Researcher: The target is the PTS lactose/cellobiose transporter subunit IIA from Bacillales: MEPDLTRFMPLITESAQVKNCAYEALSCAKKSDVEGYNEKIVEARKFLIKAHRAQTSLLSLNARTENVPIDIYLIHAMDHVSNAQMVFELTKELAELHLNKKGI

The starting antibody Fv is: VH: QVQLVQSGAEVKKPGASVKVSCKASGYTFTTLAIHWVRQAPGQGLEWMGRIVPYYGDIKYAPRLQDRVTMTRDTSTSTVYMELSSLRSEDTAVYYCAREDDFGKSQEIYWGQGTTVTVSS VL: DVVMTQSPLSLPVTLGQPASISCKSSQSLLNPLGFTFLNWFQQRPGQSPRRLIYEVSLRVSGVPDRFSGSGSGTDFTLKISRVEAEDVGVYYCMQDLDDIWTFGQGTRLEIK

Modeller: Every structure and outcome here rests on a computed prediction of the interface, not on measurement.

Researcher: Numbering each chain sequentially, the first trial pairs heavy Gly103 to Glu with light Leu33 to Tyr. What happens?

Modeller: The glycine has no stable contact, while the leucine rests against target Leu48 and Gln85. The pair comes out about level in the prediction, so the start remains the running best. The glutamate finds no steady partner. The tyrosine adds packing and a hydrogen bond with target His52, without a net benefit for the pair.

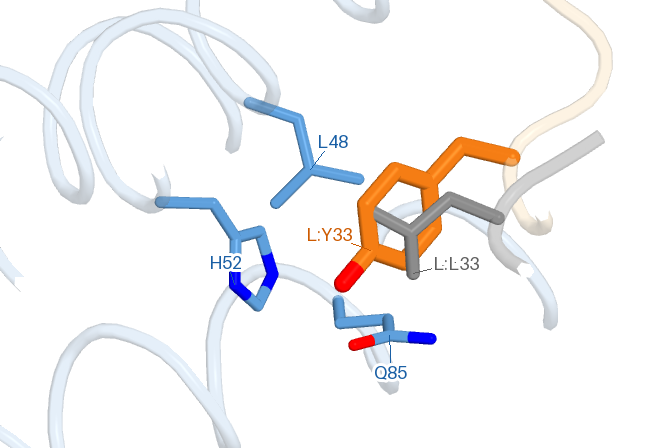
Light Leu33 to Tyr is shown by target Leu48, His52 and Gln85, with the old side chain gray, the new orange and target residues blue. These views use one predicted model apiece and draw its polar contacts as dashes; the discussion ignores those that don't recur across predictions.

Researcher: What about light Asp96 to Asn?

Modeller: This CDR-L3 aspartate holds target Arg53 through a salt bridge and a backbone hydrogen bond. The prediction is essentially unchanged. Asparagine keeps only the hydrogen bond, suggesting that the charge is dispensable.

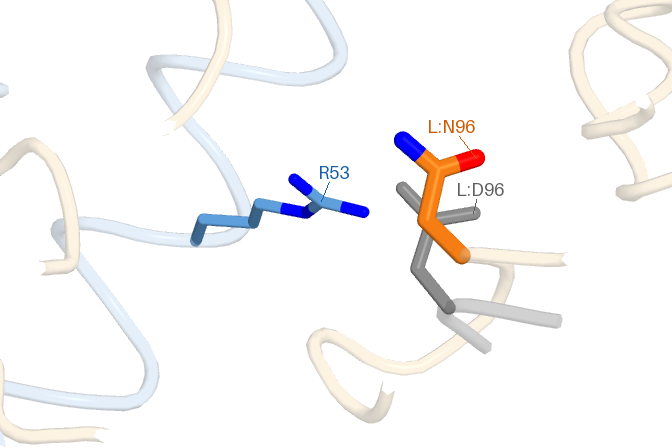
Light Asp96 to Asn is shown beside target Arg53.

Researcher: And light Asp99 to Glu?

Modeller: The aspartate only grazes target Arg53. This variant roughly ties with the running best. The longer glutamate packs against that arginine, and heavy Gly56 gains a backbone hydrogen bond to target Arg64, but these additions seem to matter little.

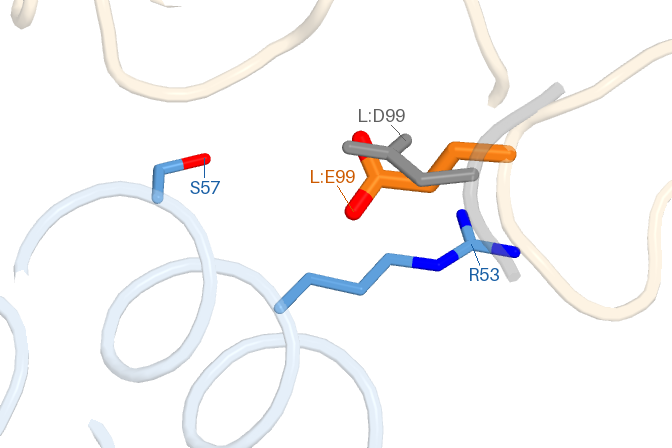
Light Asp99 to Glu appears with target Arg53 and Ser57.

Researcher: How does heavy Tyr55 to Asp fare?

Modeller: This CDR-H2 tyrosine lies against target Arg7, Ala54, Ser57 and Leu58, and hydrogen bonds to that arginine's backbone. The edit comes out far behind in the prediction. The binder cannot be placed reliably, perhaps because a short, charged group cannot replace a ring on this partly nonpolar patch.

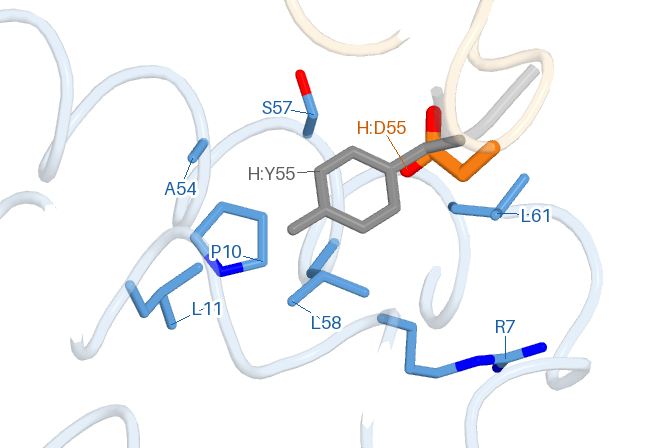
Heavy Tyr55 to Asp is overlaid on the earlier pose, near target Arg7, Ala54, Ser57 and Leu58.

Researcher: What of heavy Tyr54 to Leu together with heavy Glu99 to Asp?

Modeller: The tyrosine touches target Arg7 and Pro10 and hydrogen bonds to the backbone of target Thr6, while the glutamate forms a salt bridge with target Arg53. The pair comes out ahead in the prediction and becomes the running best. Leucine keeps only the proline contact, and aspartate hardly reaches the target. Elsewhere, backbone hydrogen bonds now join heavy Asp100 to target Lys50 and light Leu33 to target Arg45, and heavy Phe102 trades target Lys50 for Glu43. The loops may settle better, though neither edit can be credited alone.

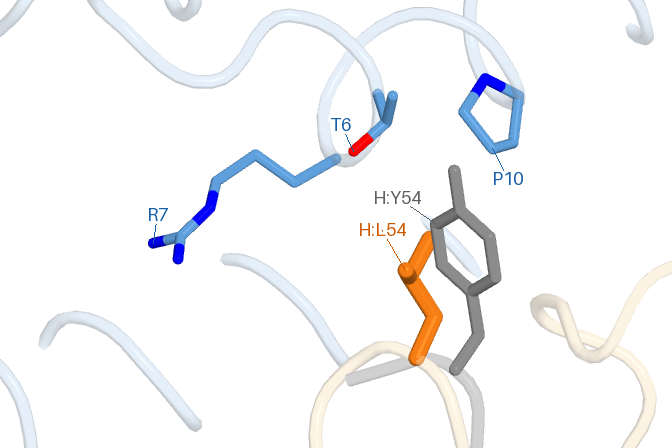
Heavy Tyr54 to Leu is shown with target Thr6, Arg7 and Pro10.

Researcher: On that design, what does heavy Tyr55 to Lys do?

Modeller: The tyrosine has its earlier contacts and now also reaches target Leu61. Lysine falls far behind in the prediction, with no dependable placement. A flexible, positive side chain probably suits neither the target's leucines nor its Arg7.

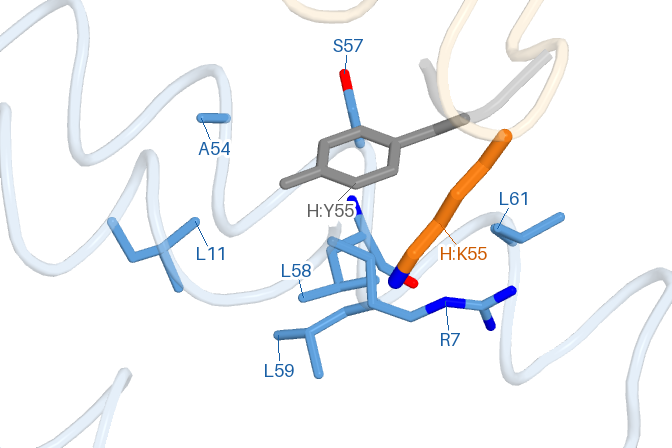
Heavy Tyr55 to Lys is overlaid on the earlier pose, near target Arg7, Leu58 and Leu61.

Researcher: And heavy Asp57 to Trp with heavy Asp100 to Glu?

Modeller: Heavy Asp57 touches and hydrogen bonds to target Ser57. Heavy Asp100 forms salt bridges with target Lys46 and Lys50, plus its backbone bond to the latter. The prediction puts this pair far behind, and its pose is uncertain. Tryptophan's bulk or glutamate's extra length could disrupt those polar contacts, but their effects cannot be separated.

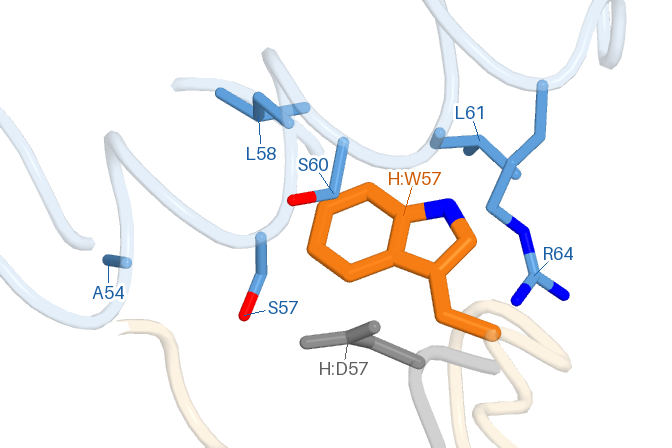
Heavy Asp57 to Trp appears near target Ser57, Ser60, Leu61 and Arg64.

Researcher: What happens with light Phe35 to Val?

Modeller: This CDR-L1 ring covers target Arg45, Lys46 and Ile49. Valine comes out behind in the prediction. It no longer reaches the lysine, heavy Tyr55 loses target Leu61, and heavy Asp100 loses its backbone bond. Valine is probably too small to span this stretch of helix.

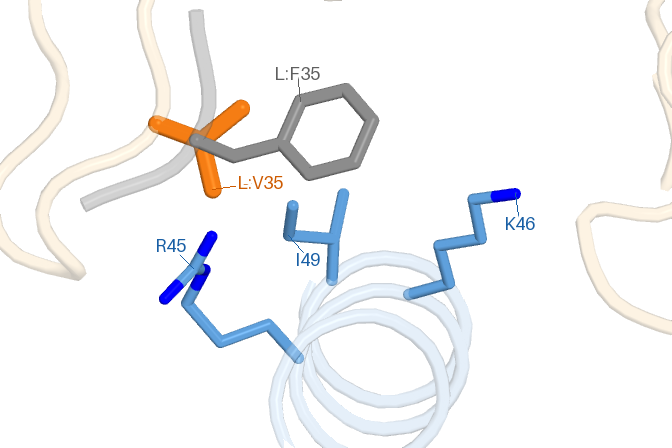
Light Phe35 to Val is shown against target Arg45, Lys46 and Ile49.

Researcher: How about heavy Tyr55 to His?

Modeller: Tyrosine links the backbone of target Arg7 with the helical patch from target Ala54 to Leu61. Histidine lands far behind in the prediction, without a trustworthy pose. Aromatic character alone appears insufficient, perhaps because this ring is smaller and more polar.

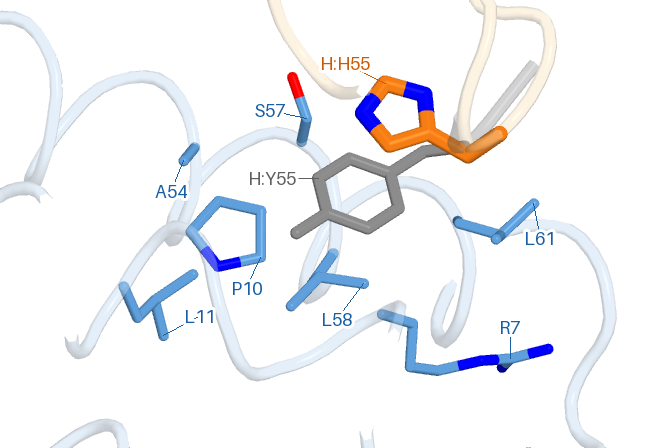
Heavy Tyr55 to His is shown among target Arg7, Ala54, Ser57, Leu58 and Leu61.

Researcher: What about heavy Thr31 to Ser with heavy Tyr55 to Ile?

Modeller: The CDR-H1 threonine touches target Pro10 and Ala54, beside the tyrosine's patch. Together the edits come out behind in the prediction. Both positions lose target Ala54, and isoleucine keeps the other packing but lacks the hydrogen bond. Heavy Asp100 also loses its salt bridge to target Lys46. Any of these losses could contribute.

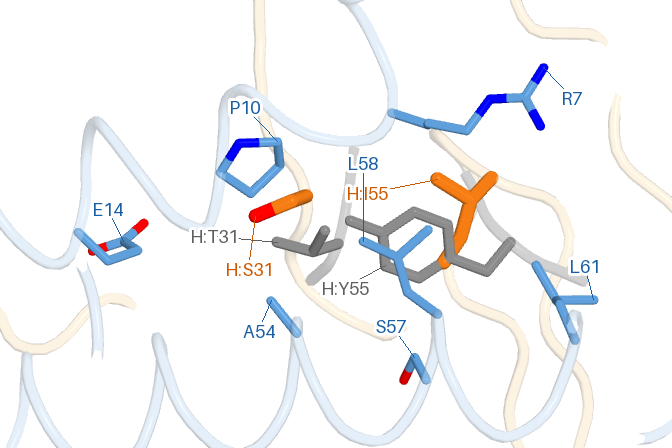
Heavy Tyr55 to Ile and Thr31 to Ser appear with target Arg7, Pro10, Ala54 and Leu58.

Researcher: And heavy Tyr55 to Leu by itself?

Modeller: The ring being replaced contacts target Arg7, Ala54, Ser57, Leu58 and Leu61. This variant comes out far behind in the prediction. It touches only the two target leucines, and heavy Thr31 loses target Ala54. Hydrophobicity apparently cannot substitute for tyrosine's reach and hydroxyl.

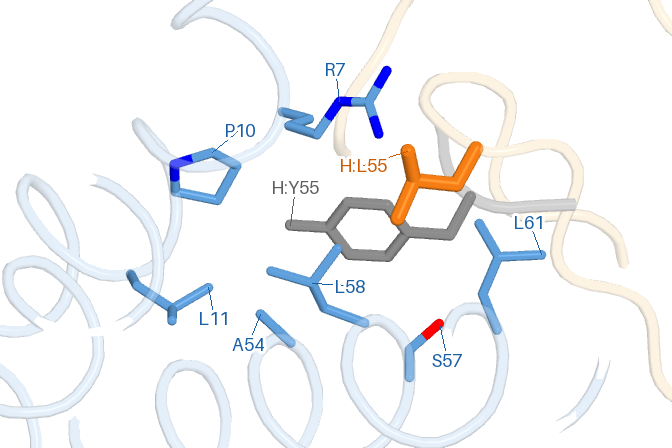
Heavy Tyr55 to Leu is shown near target Arg7, Ala54, Leu58 and Leu61.

Researcher: What does light Asn31 to Asp do?

Modeller: The asparagine just brushes target Ile49. The prediction stays about level, leaving the running best in place. Aspartate makes the same glancing contact, so its charge probably has little to act on.

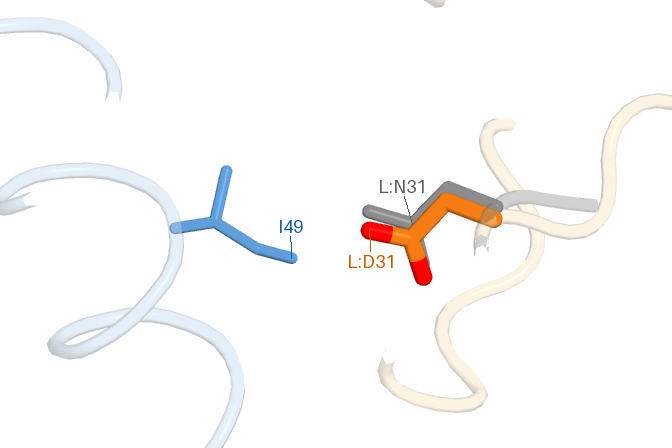
Light Asn31 to Asp is shown beside target Ile49.

Researcher: How does heavy Phe102 to Ser compare?

Modeller: This CDR-H3 ring sits against target Glu43, Lys46 and Phe47. Serine comes out ahead in the prediction and is carried forward. It keeps the lysine and phenylalanine contacts, while heavy Gln106 gains a hydrogen bond to target Lys46 and light Leu97 a backbone bond to target Arg53. A small polar residue may let the loop fit this charged surface more easily.

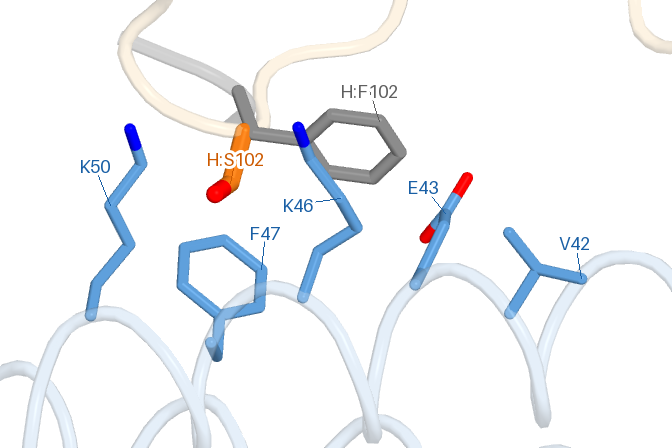
Heavy Phe102 to Ser appears with target Glu43, Lys46 and Phe47.

Researcher: What about light Leu97 to Ser?

Modeller: The leucine makes that backbone hydrogen bond to target Arg53. The variant comes out roughly even and is not kept. Serine scarcely meets the arginine, suggesting that this bond contributes little.

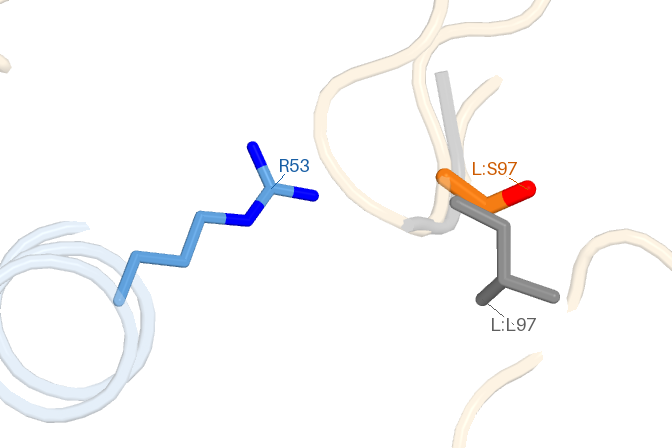
Light Leu97 to Ser is shown near target Arg53.

Researcher: And heavy Ser102 to Tyr with light Phe35 to Glu?

Modeller: The serine touches target Lys46 and Phe47, and the phenylalanine covers target Arg45, Lys46 and Ile49. In the prediction, the pair falls far behind. Tyrosine trades target Phe47 for Lys50. Glutamate forms a salt bridge with target Lys46 but leaves target Arg45. The hydrogen bonds from heavy Gln106 and light Leu97 disappear, as does a salt bridge between heavy Asp99 and target Lys50. Added bulk in one loop, a missing ring in the other, or both may be responsible.

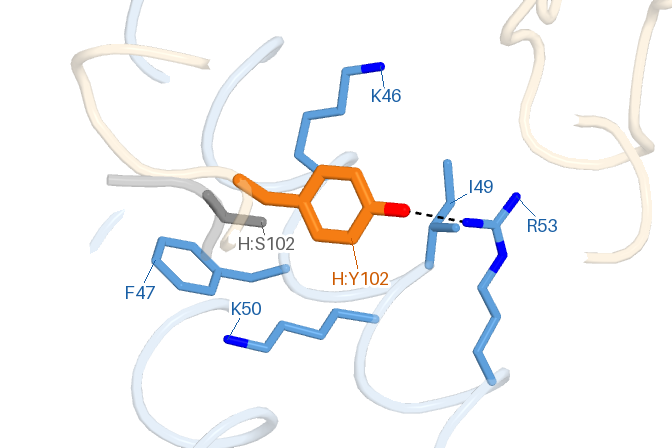
Heavy Ser102 to Tyr is shown with target Lys46, Phe47 and Lys50.

Researcher: What happens with light Phe37 to Met?

Modeller: The phenylalanine rests on target Ile49. Methionine comes out ahead in the prediction and joins the running best. It keeps that contact while CDR-H3 rearranges its bonds. The heavy Asp99 salt bridge and heavy Asp100 backbone bond move from target Lys50 to Lys46, and heavy Asp101 gains a backbone bond to target Lys50. Methionine's flexibility may permit this, though its own contact does not explain the gain.

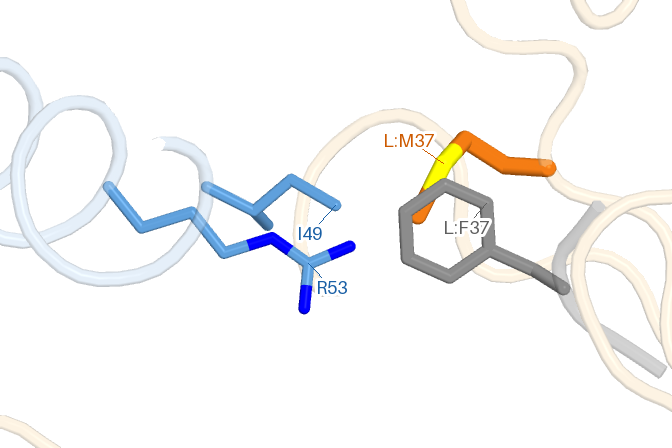
Light Phe37 to Met appears beside target Ile49 and Arg53.

Researcher: How about light Tyr54 to Glu?

Modeller: In the running best, this framework tyrosine only skims target Val42. The edit comes out about level and is set aside. Glutamate forms a salt bridge with target Lys46, but heavy Asp100 and Ser105 lose their bonds to that lysine, and light Arg51 brings a like charge close to it. The changes plausibly cancel.

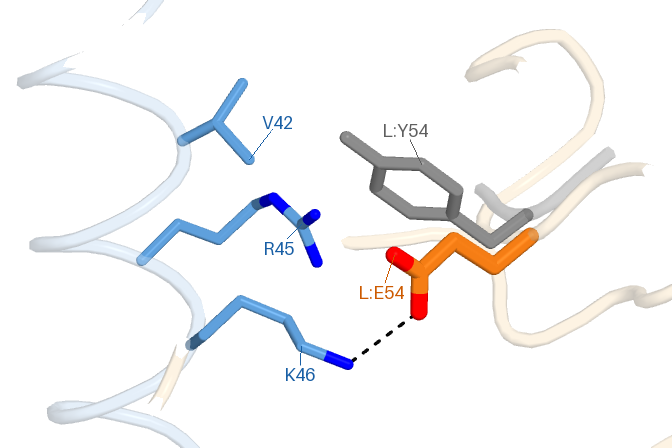
Light Tyr54 to Glu is shown near target Val42, Arg45 and Lys46.

Researcher: And light Asn31 to Phe with light Leu33 to Ala?

Modeller: The asparagine grazes target Ile49, while the leucine contacts target Leu48, Ile49, His52 and Gln85. The prediction is close to a tie, so the running best stands. Phenylalanine takes over target Ile49 and His52, and alanine meets target Gln85, Phe88 and Glu89. The larger residue may compensate for the smaller.

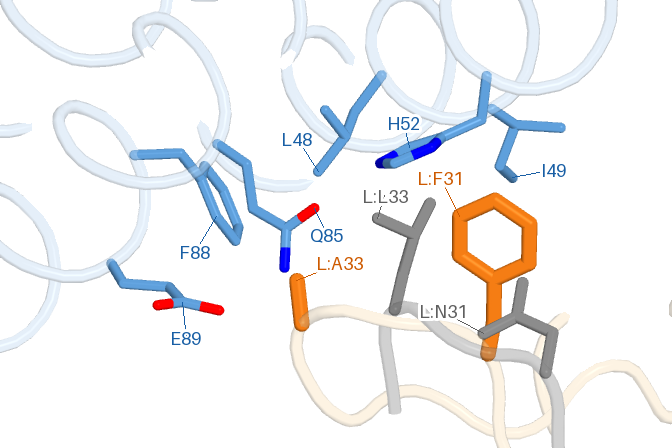
Light Leu33 to Ala and Asn31 to Phe appear with target Ile49, His52, Gln85 and Phe88.

Researcher: Which design ranks highest overall?

Modeller: It carries heavy Tyr54 to Leu, heavy Glu99 to Asp, heavy Phe102 to Ser and light Phe37 to Met. It comes out far ahead of the start in the prediction, with a confidently modelled interface. Its sequence is: VH: QVQLVQSGAEVKKPGASVKVSCKASGYTFTTLAIHWVRQAPGQGLEWMGRIVPLYGDIKYAPRLQDRVTMTRDTSTSTVYMELSSLRSEDTAVYYCARDDDSGKSQEIYWGQGTTVTVSS VL: DVVMTQSPLSLPVTLGQPASISCKSSQSLLNPLGFTMLNWFQQRPGQSPRRLIYEVSLRVSGVPDRFSGSGSGTDFTLKISRVEAEDVGVYYCMQDLDDIWTFGQGTRLEIK

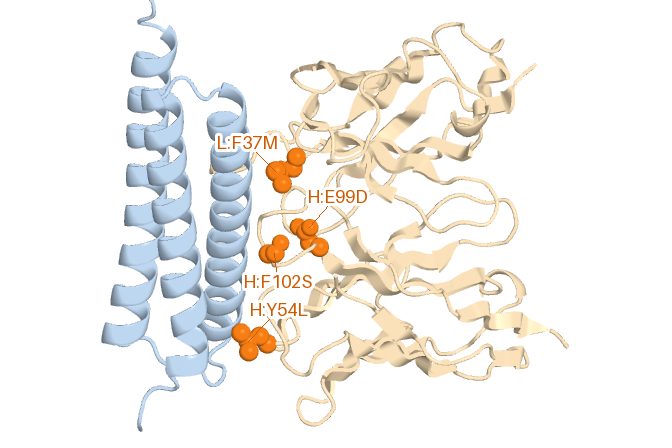
The whole final complex shows the target pale blue and the binder pale orange, with side chains that differ from the start as orange spheres.

Researcher: What does this target want from a binder?

Modeller: The predictions most clearly favor tyrosine at heavy 55, reaching the backbone of target Arg7 while covering target Ala54, Ser57, Leu58 and Leu61. Beside it, the best design retains heavy Thr31 and Asp57, which hydrogen bond to target Glu14 and Ser57 respectively, although neither is varied alone.

Around target Ile49, they favor nonpolar packing, with a broad ring at light 35 and methionine at light 37. Light 31 and 33 are more tolerant. In CDR-H3, the favored arrangement has a small serine at heavy 102, aspartates at heavy 99 and 100 pairing with target Lys46, and backbone bonds to target Lys46 and Lys50. Further salt bridges join heavy Lys104 to target Glu43, light Glu55 to target Arg45, and light Asp96 and Asp99 to target Arg53, though the charge at light 96 appears optional.

The predictions argue against replacing heavy Tyr55 or shrinking light Phe35 and, less certainly, against bulky rings at heavy 57 and 102. They also show no advantage for a new salt bridge to target Lys46 that displaces its existing partners.